The target is a C-type lysozyme inhibitor domain-containing protein from Enterobacteriaceae.

Target sequence: MRKITLLLAALSFSLLADTRIYQCDMTVSQVKNDQISRPTKADFGALVVDSGDQFYVVRGDDVLSSPYLAKRNGKLVGVGEDELIYNKSHDVYGVHSKNQSFFFDGCKEVG

Starting nanobody, numbered sequentially: QVQLVESGGALVQPGGSLRLSCAASGFPVSSYRMRWYRQAPGKEREWVAGISASSGGTKYEDSVKGRFTISRDDARNTVYLQMNSLKPEDTAVYYCAKAVNFFGPVDIDYWGQGTQVTVSS

Backbone model:
Amino acid sequence: MRKITLLLAALSFSLLADTRIYQCDMTVSQVKNDQISRPTKADFGALVVDSGDQFYVVRGDDVLSSPYLAKRNGKLVGVGEDELIYNKSHDVYGVHSKNQSFFFDGCKEVG
Amino acid sequence: QVQLVESGGALVQPGGSLRLSCAASGFPVSSYRMRWYRQAPGKEREWVAGISASSGGTKYEDSVKGRFTISRDDARNTVYLQMNSLKPEDTAVYYCAKAVNFFGPVDIDYWGQGTQVTVSS
Repeated sequence: MRKITLLLAALSFSLLADTRIYQCDMTVSQVKNDQISRPTKADFGALVVDSGDQFYVVRGDDVLSSPYLAKRNGKLVGVGEDELIYNKSHDVYGVHSKNQSFFFDGCKEVG
Repeated sequence: QVQLVESGGALVQPGGSLRLSCAASGFPVSSYRMRWYRQAPGKEREWVAGISASSGGTKYEDSVKGRFTISRDDARNTVYLQMNSLKPEDTAVYYCAKAVNFFGPVDIDYWGQGTQVTVSS
């Protein structure tokens, strides 16, 4: 509840500056034995709130919050307190675990 | 073999329009995220626009939003960049790029050789 409330407040306030809201497709890859499968498109997308050096993914009842991201090889990357890897690169965002990688792309600005 | 061949770059006056083409071979453009980048003299290569594999959703760098349109023709296996209301700061070599899976250290799998766009009176 607090994360959702904070997210909504940030959405309202950040129409003034750098924060953008997107509706994105979600694709999923399985990770086994250090090999990643070809991505498959999920039936559902997600909202991505992008503040530049952070982003949040709202997916149904879930909210995934990136840490502050740092530039690494032309990408913005960070490891969250949830031990997930968060990265973004222009038109795609990623949230990665040991077993699965979630990609959010095909993003269209909500507005 | 994967190959990307850009064309359509030209000298145009401010306010003009151009359409760049990127003919792809060795893979279907509909199966990969495709992007346009540009590099002005003395500057780093910068992302301009992207089109997603599945939905065809598009996203743009702020300075070109509303003026440039990325699209693709799956039957011709070609990606386009329609550039309208061109400005001198759009002067650059424009590159087509095939993105890799976002997971991993490398973002771009293959680059085209580029096509020169010059916006000048």

All structures and changes in binding described here are predictions rather than measurements.

## Trial 1

The binder's CDR2 residues Gly50 and Ile51 only graze target Asp91. What do Gly50Lys and Ile51Asn do?

Result: Computed binding drops sharply, and the starting design remains the current lead. The variant cannot be placed reliably on the target, so contacts offer no explanation.

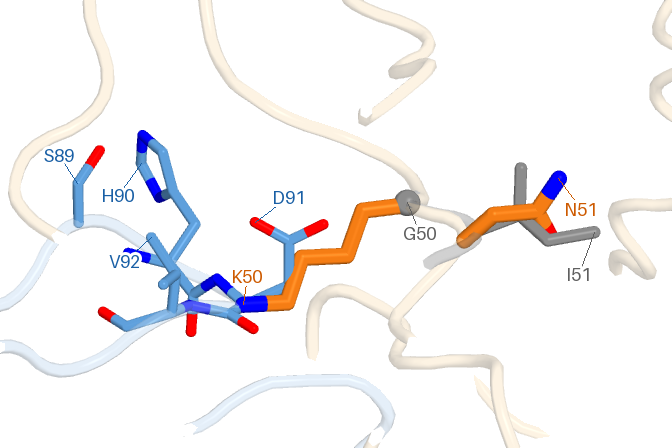
Gly50Lys and Ile51Asn overlaid on the earlier pose near target Asp91, with old side chains gray, new ones orange and target residues blue. Each close-up shows one of several predicted models, with close polar atoms joined by dashes; the text follows the consensus of the predictions, so the two can differ.

## Trial 2

In CDR1, Arg33 lies against target Asp91 and Val92 and forms a salt bridge with target Asp105. CDR2's Gly57 skims target Gly106 and Lys108. How do Arg33Thr and Gly57Ala fare?

Result: They are predicted to weaken binding greatly, leaving no dependable pose. Threonine may be too short to cover the surface that arginine reaches.

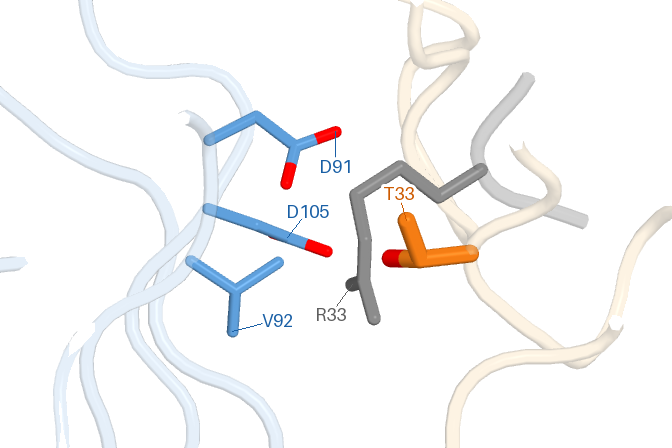
Arg33Thr beside target Asp91, Val92 and Asp105.

## Trial 3

Binder Ser31 has no lasting contact, Ser54 brushes target Asp25 and Lys41, and CDR3's Phe102 grazes target Phe103. What follows from Ser31Leu, Ser54Arg and Phe102Ser?

Result: The modelled interaction gets much weaker. With the pose uncertain, no single mutation can be blamed.

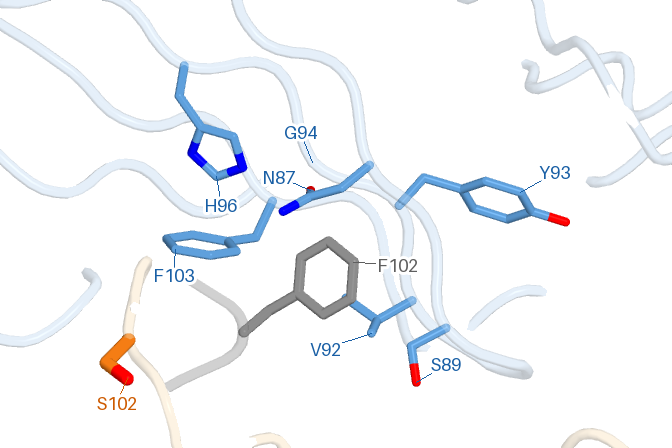
Phe102Ser overlaid on the earlier pose near target His96 and Phe103.

## Trial 4

In CDR3, Asn101 rests on target Phe103, which Phe102 grazes, and Pro105 brushes target Lys75. What do Asn101Phe, Phe102Ser and Pro105Asp do?

Result: Computed binding goes up, and this becomes the current lead. Phe101 packs against target Thr27, Pro39, Val92, Phe103 and Asp105, while binder Asp105 forms a salt bridge with target Lys75. Ser102 makes little contact. Binder Arg33 gains a bridge to target Asp91, and binder Phe103 reaches target Val31. An aromatic ring on a largely nonpolar patch and the new charge pairs probably help, though their shares cannot be separated.

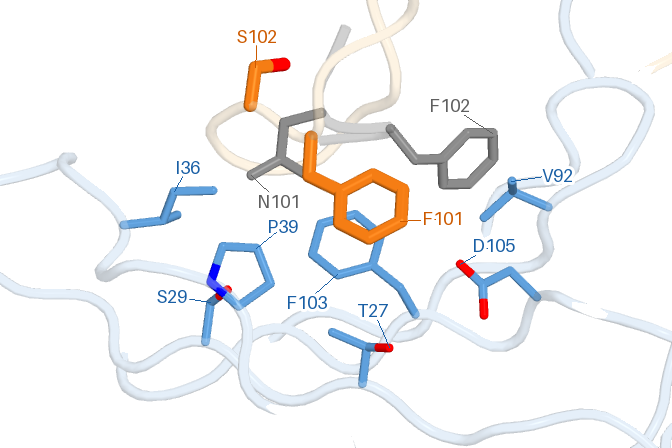
Asn101Phe and Phe102Ser among target Thr27, Pro39, Val92 and Phe103.

## Trial 5

Binder Ser52 lightly contacts target Asp105 and Gly106, and Ser54 skims target Lys41. How do Ser52Tyr and Ser54Tyr affect binding?

Result: The pair is predicted to diminish binding severely, and no clear pose emerges. Two bulky rings may crowd CDR2.

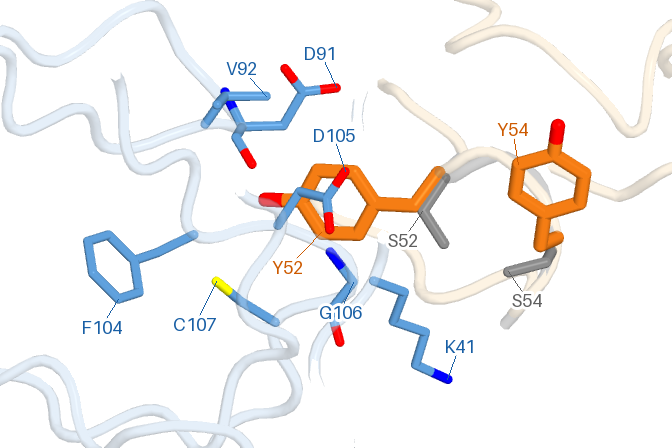
Ser52Tyr and Ser54Tyr overlaid on the earlier pose near target Lys41, Asp105 and Gly106.

## Trial 6

Binder Gly57 just reaches target Gly106 and Lys108. What does Gly57Glu do?

Result: The modelled interaction gets stronger, and Glu57 joins the current lead. It packs against both loop residues, although binder Ser55 loses its hydrogen bond to target Asp25. Added surface and a negative charge near lysine are plausible reasons, though no salt bridge appears.

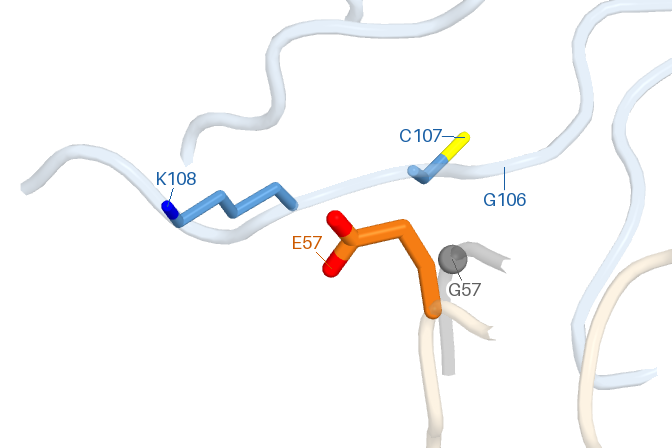
Gly57Glu beside target Gly106, Cys107 and Lys108.

## Trial 7

Binder Phe101 covers target Pro39, Val92, Phe103 and Asp105, while Ser102 brushes target Ile36 and Phe103. How do Phe101Met and Ser102Lys fare?

Result: Computed binding falls steeply. Met101 retains only target Phe103, and Lys102 stays peripheral. A flexible chain probably covers this patch less well than a broad ring.

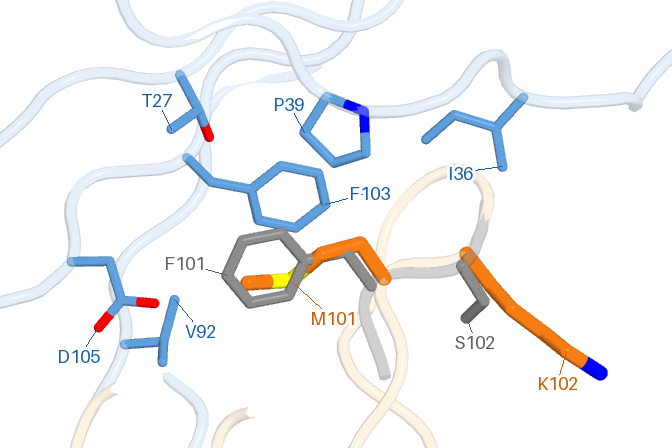
Phe101Met and Ser102Lys near target Ile36, Pro39, Val92 and Phe103.

## Trial 8

Binder Arg33 and Arg35 both form salt bridges with target Asp91. Arg33 also pairs with target Asp105, Arg35 hydrogen-bonds to target Ser89, and Phe101 covers the patch around target Val92. What follows from Arg33Leu, Arg35Glu and Phe101Tyr?

Result: Binding is predicted to weaken greatly, with no trustworthy pose. Repulsion between Glu35 and target Asp91 is one possible cause.

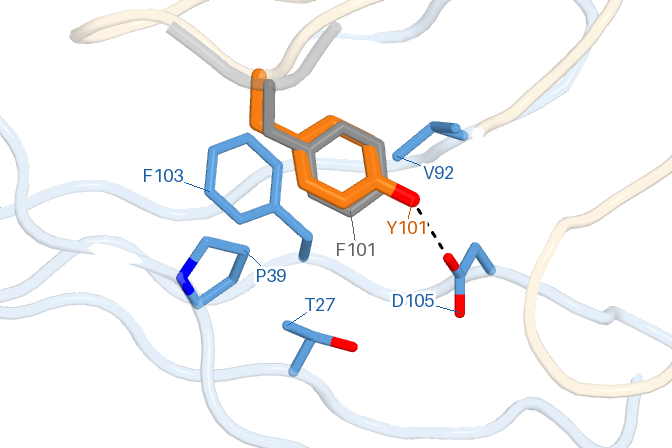
Phe101Tyr among target Pro39, Val92 and Phe103.

## Trial 9

Binder Arg35 engages target Ser89 and Asp91, Ser102 skims target Ile36 and Phe103, and binder Phe103 rests on target Val31. What do Arg35His, Ser102Tyr and Phe103Leu do?

Result: The modelled interaction becomes far weaker, and the pose is unresolved. Histidine, shorter and mostly neutral, may fail to replace arginine's bonds, though the other mutations could contribute.

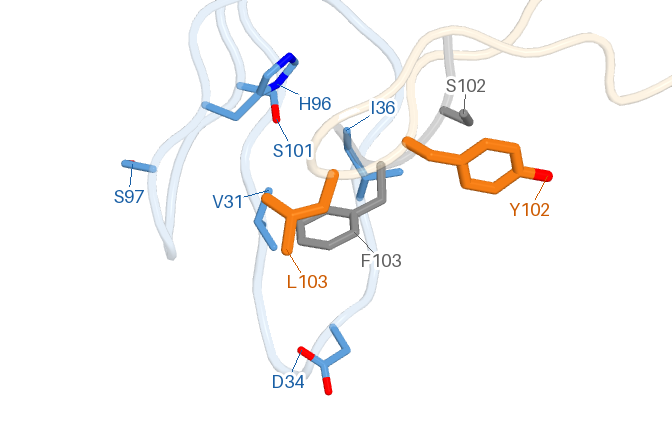
Phe103Leu and Ser102Tyr near target Val31, Ile36 and His96.

## Trial 10

Binder Glu57 lies against target Gly106 and Lys108, and binder Asp105 pairs with target Lys75. How do Glu57Arg and Asp105Leu affect binding?

Result: Computed binding goes down sharply. Arg57 keeps the same neighbors, while Leu105 trades the salt bridge for packing around target Ser89, Val92 and Phe103. Binder Gly104 loses a backbone hydrogen bond to target Asn87, and Val106 leaves target Phe103. Acidic side chains probably suit the two target lysines better.

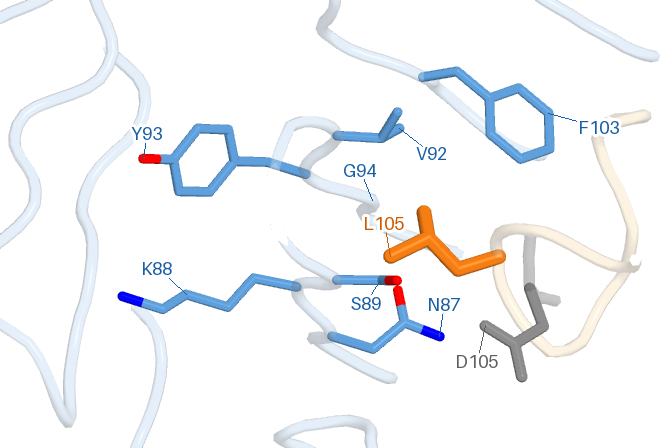
Asp105Leu near target Asn87, Ser89, Val92 and Phe103.

## Trial 11

Binder Arg33 bridges to target Asp91 and Asp105 and touches Val92. Binder Lys59 contacts target Tyr22 and Asp91 and hydrogen-bonds to target Tyr93 and the His90 backbone. How do Arg33Tyr and Lys59Asn fare?

Result: They are predicted to boost binding, and both enter the current lead. Tyr33 hydrogen-bonds to target Asp91 and lies against it and Val92. Asn59 touches target Asp91 and hydrogen-bonds to the Cys107 backbone, while framework Tyr37 gains contact with target His90. This neutral polar arrangement seems to outweigh the lost salt bridges.

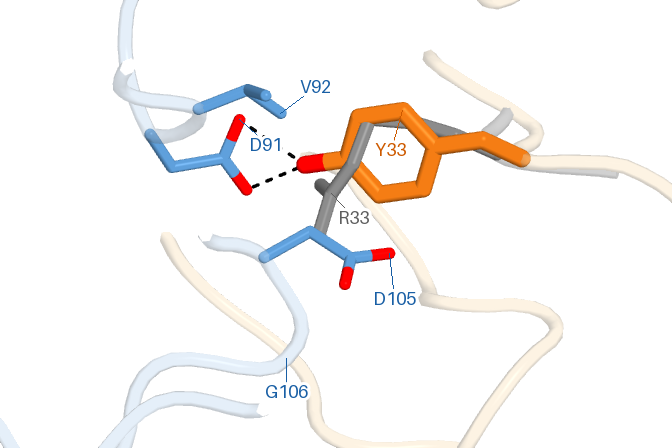
Arg33Tyr beside target Asp91, Val92 and Asp105.

## Trial 12

In CDR2, Ser54 hydrogen-bonds to target Asp25, Glu57 meets target Gly106 and Lys108, and Asn59 bonds to target Cys107. What follows from Ser54Arg, Glu57Asn and Asn59Lys?

Result: The modelled interaction weakens greatly, without a reliable pose. Disturbing any of these contacts could be responsible.

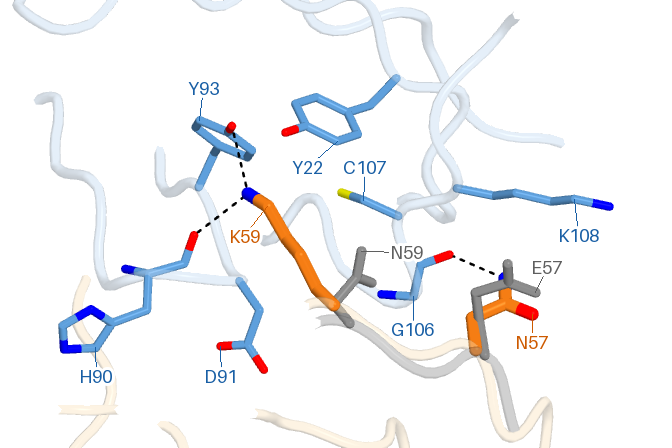
Asn59Lys and Glu57Asn near target Asp91, Cys107 and Lys108.

## Trial 13

Binder Ser54 hydrogen-bonds to Asp25 on a target strand. What does Ser54Pro do?

Result: It is predicted to diminish binding sharply. Pro54 makes no stable contact. Farther away, Phe101 loses target Thr27, and binder Phe103 loses target Ser29 and Gln30. Proline cannot donate a hydrogen bond, and its rigid backbone may shift how the binder sits.

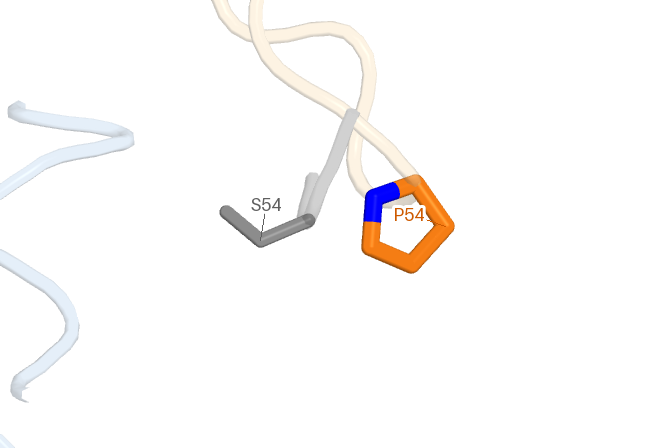
Ser54Pro, with the old binder overlaid on the new pose and no target residue close enough to draw.

## Trial 14

Binder Ser52 grazes target Asp105 and Gly106. In CDR3, Gly104 makes backbone hydrogen bonds with target Asn87, His96 and Ser101, while Val106 bonds to target Lys75 and contacts target Ser89, Val92 and Phe103. How do Ser52Met, Gly104Tyr and Val106Thr fare?

Result: Computed binding plunges, and the placement is uncertain. One possibility is that tyrosine prevents the close backbone approach that glycine allows.

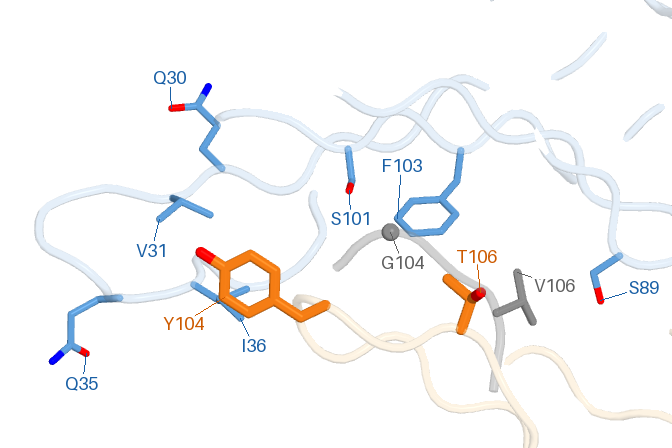
Gly104Tyr and Val106Thr overlaid on the earlier pose near target Val31, Ser89 and Ser101.

## Trial 15

Binder Asn59 touches target Asp91 and hydrogen-bonds to the target's Cys107 backbone. What does Asn59Lys do alone?

Result: It is predicted to weaken binding greatly, leaving no convincing pose. Earlier leads accommodate Lys59 alongside Arg33, so the preference for asparagine may depend on Tyr33.

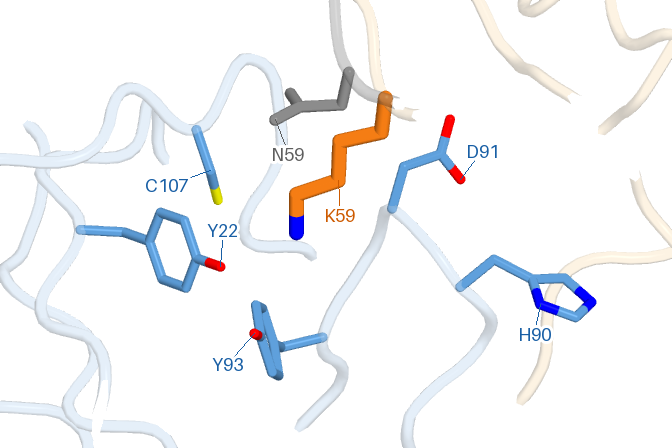
Asn59Lys among target Tyr22, Asp91, Tyr93 and Cys107.

## Trial 16

Binder Ser52 skims target Asp105 and Gly106, Phe101 covers the patch around target Val92, and Gly104 bonds to target Asn87, His96 and Ser101. What follows from Ser52Arg, Phe101Ser and Gly104Ser?

Result: The modelled interaction gets much weaker, with no settled pose. Losing the aromatic ring is a likely contributor, but its effect is not isolated.

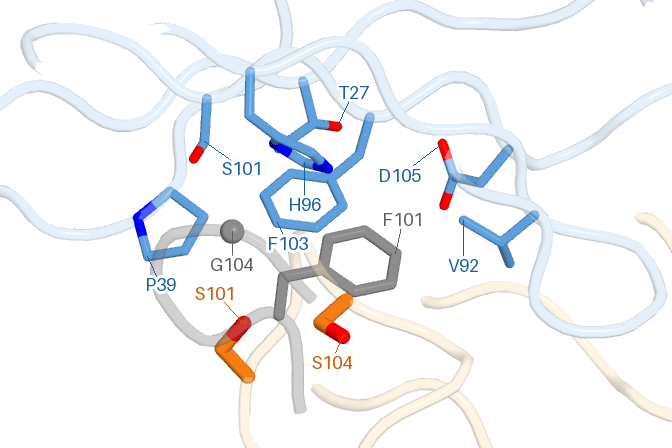
Phe101Ser and Gly104Ser overlaid on the earlier pose near target Pro39, Val92 and His96.

## Trial 17

Binder Ser52 brushes target Asp105 and Gly106, while the binder's own Asp105 pairs with target Lys75. How do Ser52Leu and Asp105Ser affect binding?

Result: Computed binding drops steeply, and the pose is unreliable. A lost salt bridge, crowding in CDR2, or both could explain it.

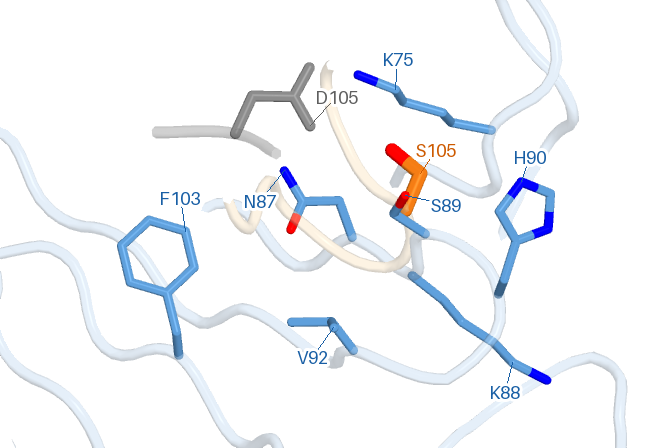
Asp105Ser overlaid on the earlier pose near target Lys75, Asn87 and Ser89.

## What the target favors

The best design comes from trial 11 and is predicted to bind far more strongly than the start. It carries Arg33Tyr, Gly57Glu, Lys59Asn, Asn101Phe, Phe102Ser and Pro105Asp.

Final sequence: QVQLVESGGALVQPGGSLRLSCAASGFPVSSYYMRWYRQAPGKEREWVAGISASSGETNYEDSVKGRFTISRDDARNTVYLQMNSLKPEDTAVYYCAKAVFSFGDVDIDYWGQGTQVTVSS

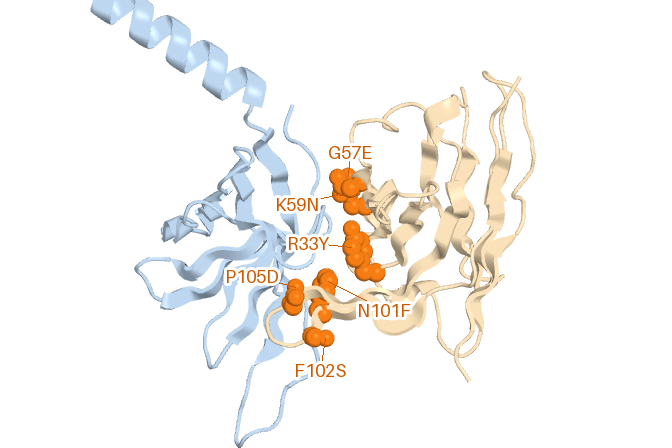
The final complex, with the target pale blue, the binder pale orange and mutated side chains as orange spheres.

In CDR3, the predictions favor phenylalanine at 101 over target Pro39, Val92 and Phe103, and an acid at 105 facing target Lys75. The best model also keeps binder Phe103 against the region of target Val31 and Ile36, Gly104 for backbone hydrogen bonds, Val106 for nonpolar packing, and Asp107 as another partner for target Lys75.

Around target Asp91, they favor the binder's hydrogen-bonding trio of Tyr33, positively charged Arg35 and Asn59, with framework Tyr37 and Trp47 against target His90. In CDR2, they favor Ser54 beside target Asp25 and Glu57 beside target Lys108.

The clearest things to avoid in the binder are proline at 54 and lysine at 59 alongside Tyr33, each enough to lower computed binding sharply. Bulk at 52, replacement of Arg35, Phe101 or Gly104, and loss of the acids at 57 or 105 also look unfavorable, though that evidence comes from combined mutations.